Side-chain changes in a minibinder against an antirepressor C-terminal domain-containing protein

Our starting design was an 88-residue minibinder that laid its third helix across helices and strands of the target, an antirepressor protein C-terminal domain-containing protein, while its fourth helix met a target loop.

Starting design: MKKTPVQIIEEAADAIVQAVKNGEKTDEPIENILEKIAELAKEGHNAETLLYWALFFIRERADQKGVSPKDARKAQEKLLKAFLKRQQ

Target, possibly a single domain of the protein: MMYPKLSGAEIDVLYKLYGYATKVLDLDFDDVPSKSGRDALIQKGYARRITGYHDNSKAWLLITPLGIDAYRHGIKTEWH

Backbone model:
Amino acid sequence: MMYPKLSGAEIDVLYKLYGYATKVLDLDFDDVPSKSGRDALIQKGYARRITGYHDNSKAWLLITPLGIDAYRHGIKTEWH
Amino acid sequence: MKKTPVQIIEEAADAIVQAVKNGEKTDEPIENILEKIAELAKEGHNAETLLYWALFFIRERADQKGVSPKDARKAQEKLLKAFLKRQQ
């Protein structure tokens, strides 16, 4: 399966997001190295914005199953 | 029609969140998802990938069902700990 080539900004966000996911940590939606990289990952379905139940003032960024697959593939192929 | 690996993990993770929402013990649904991960790993899927899918679905379903982030994290950590014990 071919994954689209990610920008450096997207890779930076995905790397941080994957690290948080593997440690069972919540990443604040805005605590990212690149907001444009974050938004591009969301459009690709690699990440998702989530808010807490009854807490609309807080948002988190989660890596999706597709994002996990893309990250692990990217590491193997050095982001070809 | 048979379910995809992602659907299998999604449904098994939902059972964990439902147990948390109901104030029930999560031991049985955690055992079940670990069995599903092991079965899929025998079919060639990467067990760590399947675990990380499960952690995502627990967090996502907790939000949808009104389970607090703290309680979701407790369930995720319990699953991770149980997964690591199987690796020993």

Along binder helix 3, Y52, W53, F56 and F57 covered a largely hydrophobic target surface including Y18, L62, P65 and I68. Around them, binder E48 paired with target R72, binder E60 with target R48, and binder R59 and R73 with target D26.

Nothing was measured in a lab: every structure and every effect came from computation. Each mutant was made from the best binder so far, which I'll call the parent, and compared with it.

We began with G66->I, and predicted binding was weaker. This loop glycine had only grazed target Y53, and the mutant could not be placed reliably. Glycine allows backbone shapes that branched residues resist, so the loop may have needed that freedom.

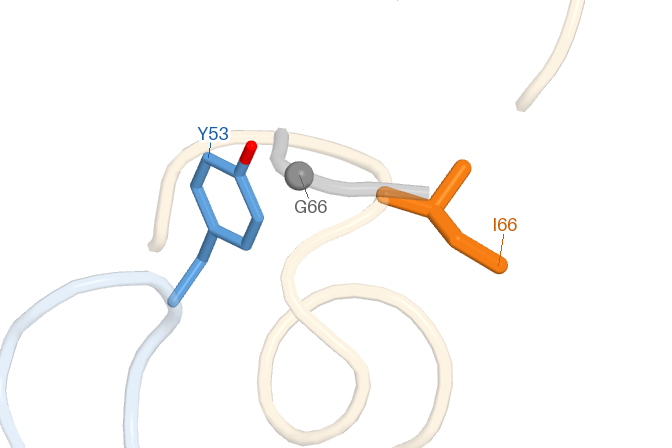
G66->I laid onto the parent's pose, with the old residue in gray, the new one in orange and target Y53 in blue. Throughout, dashed lines are the polar contacts of just the one model drawn; a bond that most other predictions lack is treated as absent in the text.

With F56->L, the modelled interaction got much weaker. The phenylalanine, midway along helix 3, had rested against target L62, I63, T64 and P65. No dependable pose emerged with leucine, which was probably too small to replace the ring.

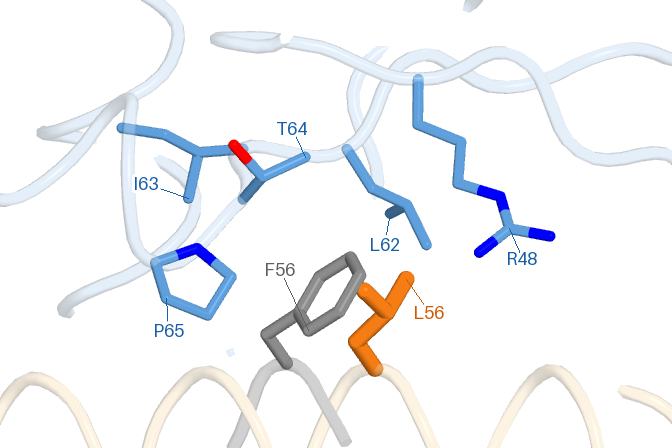
F56->L among target R48, L62, I63, T64 and P65.

E77->D left predicted binding about the same. In helix 4, glutamate had leaned on target V24, which the shorter aspartate scarcely reached. That contact apparently mattered little.

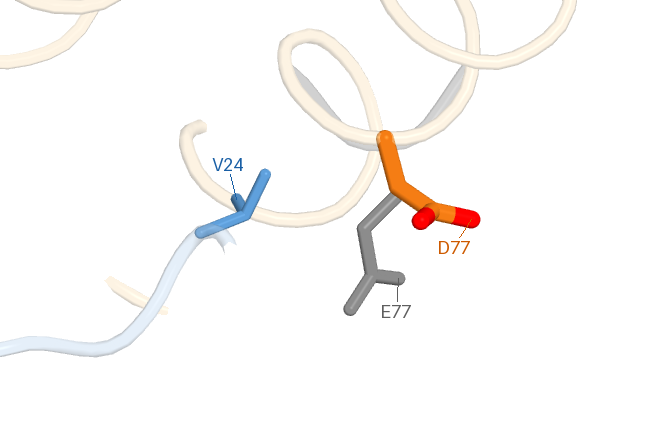
E77->D beside target V24.

F56->W weakened predicted binding. Where phenylalanine had fitted against target L62 through P65, tryptophan left the pose uncertain. Being aromatic was evidently not enough, and the double ring may have been too bulky.

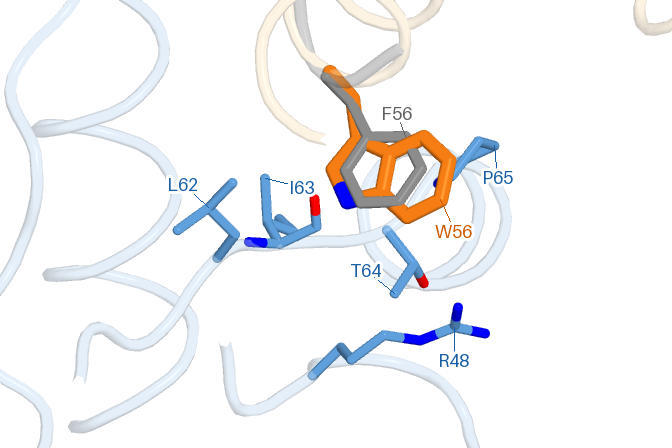
F56->W with target R48 and L62 through P65.

Next came Q76->R, and the modelled interaction got stronger. On helix 4, arginine kept glutamine's contact with target V24 and added a salt bridge to target D26, against which binder R59 now also packed. A long, positive side chain plausibly suited a loop offering both a hydrophobic residue and an acid. This mutant became the parent.

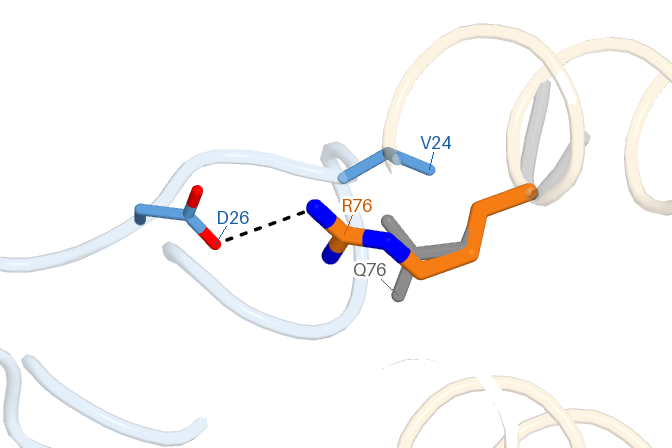
Q76->R near target V24 and D26.

For F56->I, predicted binding was weaker. Isoleucine held on to target L62 and I63 and reached I68, but gave up T64 and P65, while binder W53 stopped packing against target D69. A compact, branched side chain seemed unable to span what the flat ring had covered.

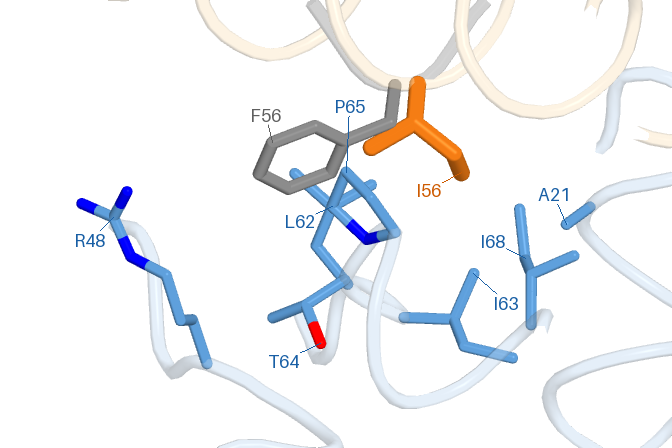
F56->I with target residues including L62, I63, T64, P65 and I68.

The pair W53->R/S68->V made the modelled interaction much weaker. Tryptophan had lain against target P65, I68 and D69 and hydrogen-bonded to D69, whereas binder S68, in a loop, had no lasting contact. The mutant had no trustworthy pose. I suspect the lost ring, but the two mutations were not separated.

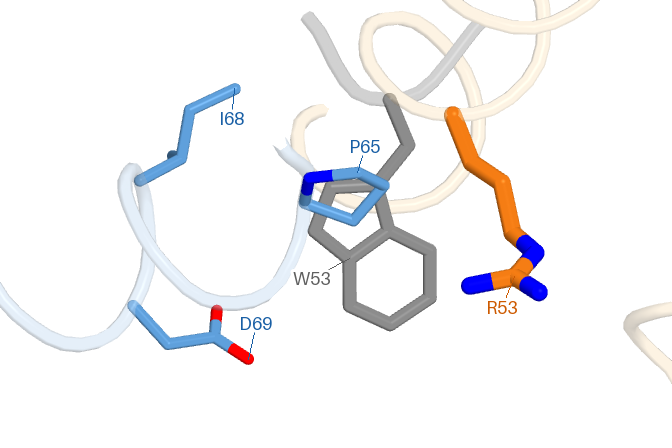
W53->R facing target P65, I68 and D69.

With W53->Y/F57->L, predicted binding was also much weaker. Both original rings had covered target P65, and their replacements gave no clear placement. Shrinking both may have uncovered the proline, though either mutation could have been responsible.

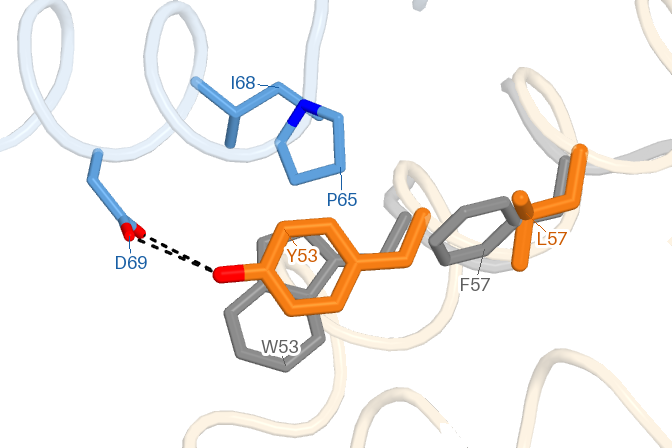
W53->Y/F57->L beside target P65, I68 and D69.

W53->V/L55->M weakened the modelled interaction. Of tryptophan's target partners, valine retained only P65, and it could not offer the hydrogen bond. Binder position 55 hardly met the target before or after. Binder F56 and R59 also lost packing against target I63 and D26, respectively. The contacts pointed toward position 53 without isolating it.

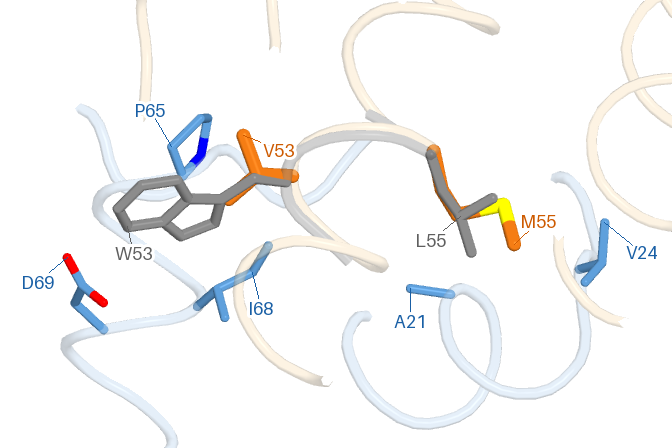
W53->V/L55->M with target A21, V24, P65, I68 and D69.

After G66->V, predicted binding was much weaker. As with isoleucine, glycine's glancing contact with target Y53 gave way to an uncertain pose. Both replacements branch close to the backbone, which again suggested strain in the binder loop.

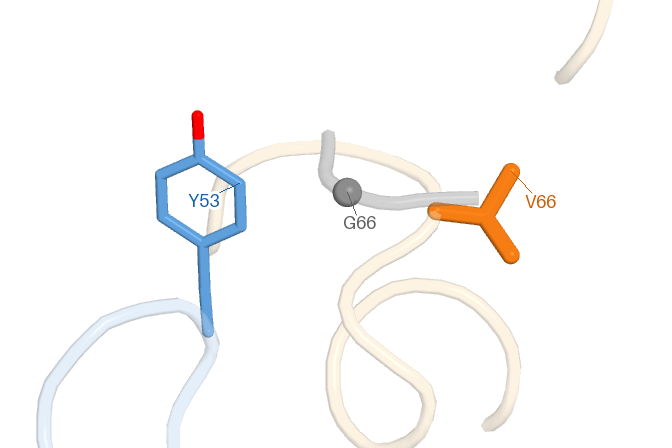
G66->V laid onto the parent's pose near target Y53.

R73->P gave a weaker modelled interaction. In this parent, arginine only brushed target V24 and L25, and proline made no persistent contact. So small a loss explained little; proline, which lacks a backbone hydrogen-bond donor, may have disturbed helix 4.

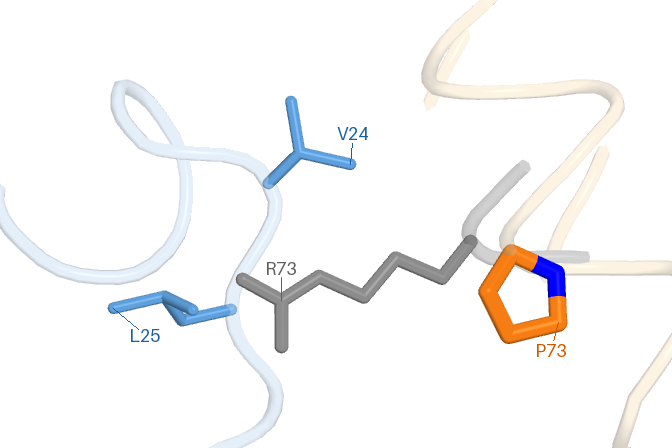
R73->P near target V24 and L25.

T49->W/R59->Y made predicted binding much weaker. On helix 3, threonine had hydrogen-bonded to target R72, and arginine had formed a salt bridge with target D26 while lying against L62. The mutant could not be positioned with confidence. Lost polar partners or added bulk, at either site, could have been the cause.

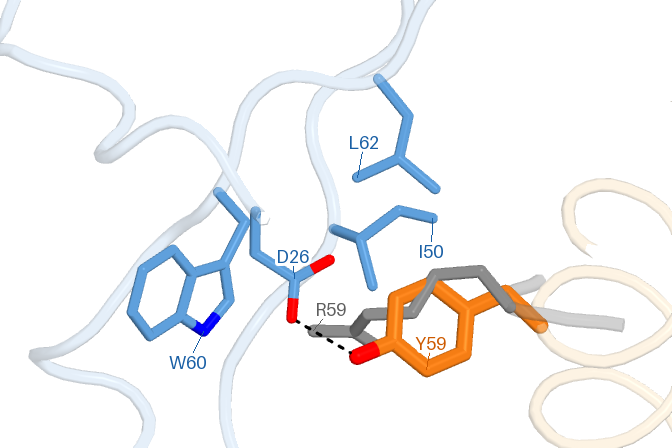
R59->Y among target D26, I50, W60 and L62.

With Y52->L, the modelled interaction got much stronger. Leucine preserved tyrosine's contacts with target Y18, T22 and I68 and added A21, while binder T49 now packed against target R72. The smaller, nonpolar side chain probably let helix 3 settle more snugly against the target helices. It was carried forward alongside R76.

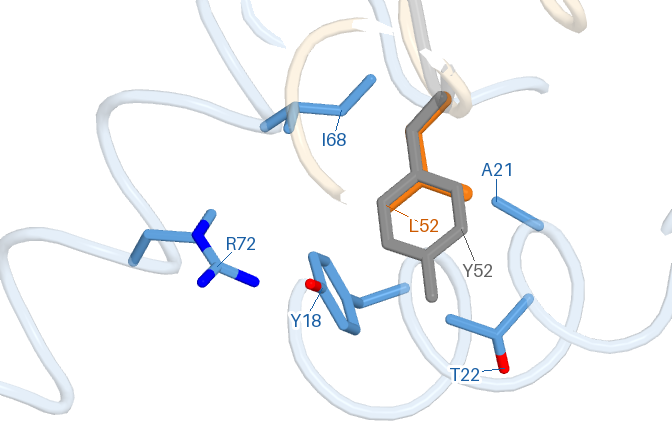
Y52->L with target Y18, A21, T22, I68 and R72.

Predicted binding was weaker for R59->W. Tryptophan still lay against target D26 and L62 and reached W60, but the salt bridge was gone. Elsewhere, binder E48 gained a hydrogen bond to target Y18, while binder W53 lost its hold on target D69. Extra aromatic surface apparently did not repay the lost polar interactions.

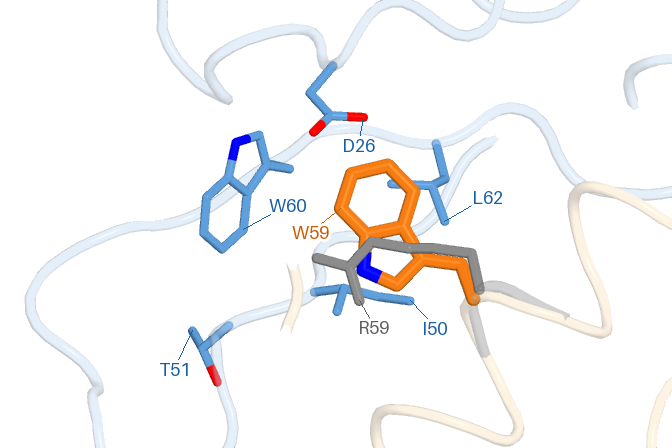
R59->W among target D26, I50, T51, W60 and L62.

E60->L left the modelled interaction essentially unchanged. On helix 3, a salt bridge to target R48 gave way to packing against the same residue. Arginine offers both a charged tip and a hydrocarbon stem, so the trade may have been even. The parent was kept.

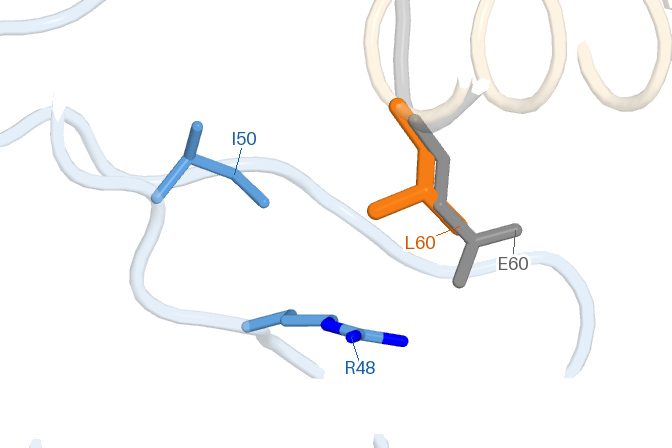
E60->L beside target R48 and I50.

E60->L/D63->N strengthened predicted binding. Leucine again rested on target R48. Asparagine kept aspartate's contact with target I50 and added a hydrogen bond to the backbone of target T51, and binder P69 met target W60. Since E60->L alone had been neutral, the gain probably came from asparagine, at least in leucine's company; its amide can donate a hydrogen bond, unlike a carboxylate. Both mutations entered the parent.

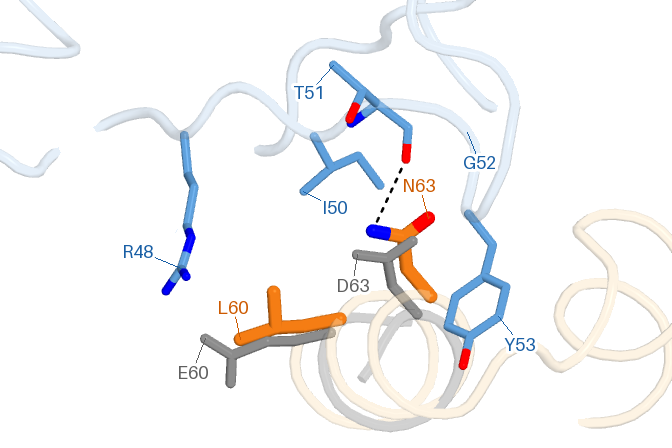
E60->L/D63->N with target R48, I50, T51, G52 and Y53.

For N46->P/W53->L, the modelled interaction got much weaker. Proline, in a binder loop, lost asparagine's hydrogen bond to target R72. Leucine touched target P65 but no longer I68 or D69, and binder F57 came away from that proline. A salt bridge from binder E48 to target R72 appeared but evidently did not compensate. Either mutation may have contributed.

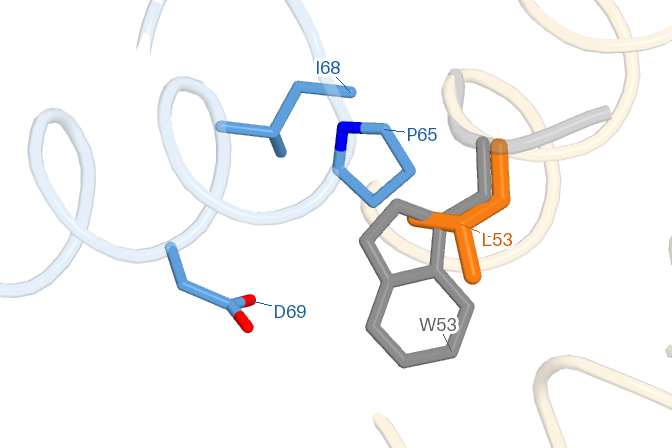
W53->L facing target P65, I68 and D69.

R59->N left predicted binding much weaker. Arginine had spanned target D26, I50 and L62; the short, neutral asparagine reached only L62. Binder W53, F56 and L60 also lost packing, although binder P69 and L80 gained some. Both reach and charge seemed to matter here.

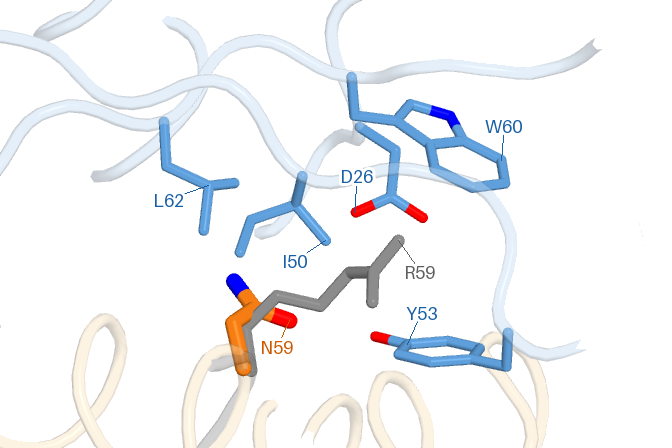
R59->N among target D26, I50, Y53, W60 and L62.

With L60->E/N63->S, predicted binding held about level. Glutamate restored the salt bridge to target R48 and touched I50. Serine let go of target I50 but kept the hydrogen bond to the T51 backbone, consistent with that bond being the useful feature at binder position 63. The parent stayed as it was.

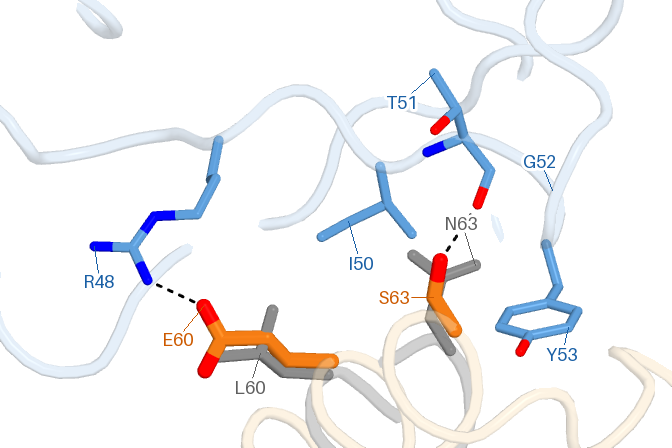
L60->E/N63->S with target R48, I50, T51, G52 and Y53.

The best design overall therefore carried Y52->L/E60->L/D63->N/Q76->R. Its interface was modelled with confidence, and its predicted binding was much stronger than that of the starting design.

Final design: MKKTPVQIIEEAADAIVQAVKNGEKTDEPIENILEKIAELAKEGHNAETLLLWALFFIRLRANQKGVSPKDARKAREKLLKAFLKRQQ

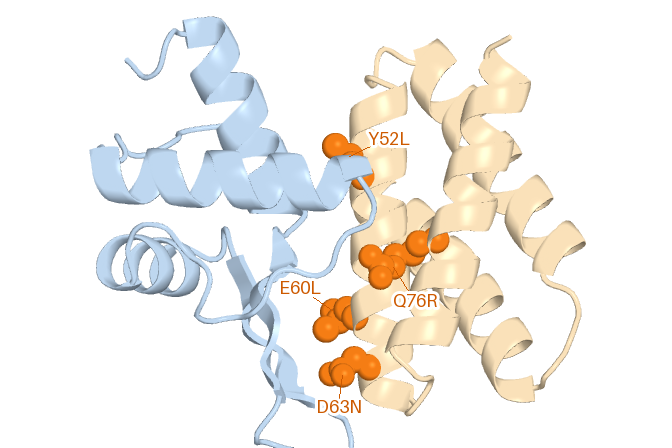
The whole final complex, with the target in pale blue, the binder in pale orange and the side chains that differ from the start as orange spheres.

So what did this target want from a binder? The predictions favored a hydrophobic center on helix 3 with closely matched shapes: leucine at 52 against the target helices, phenylalanine at 56 across target L62 through P65, and tryptophan at 53 covering target P65 and I68 while bonding to D69. The case for tryptophan rested on double mutants alone.

Around that center, they favored arginines at binder positions 59 and 76, both paired with target D26, and a small, neutral polar residue at 63 to meet the backbone of target T51. Binder position 60 accepted glutamate or leucine, and 77 either acid. They argued against smaller or bulkier replacements for binder F56, giving up R59, putting proline at 73 in helix 4, and replacing the loop glycine at 66 with a branched residue.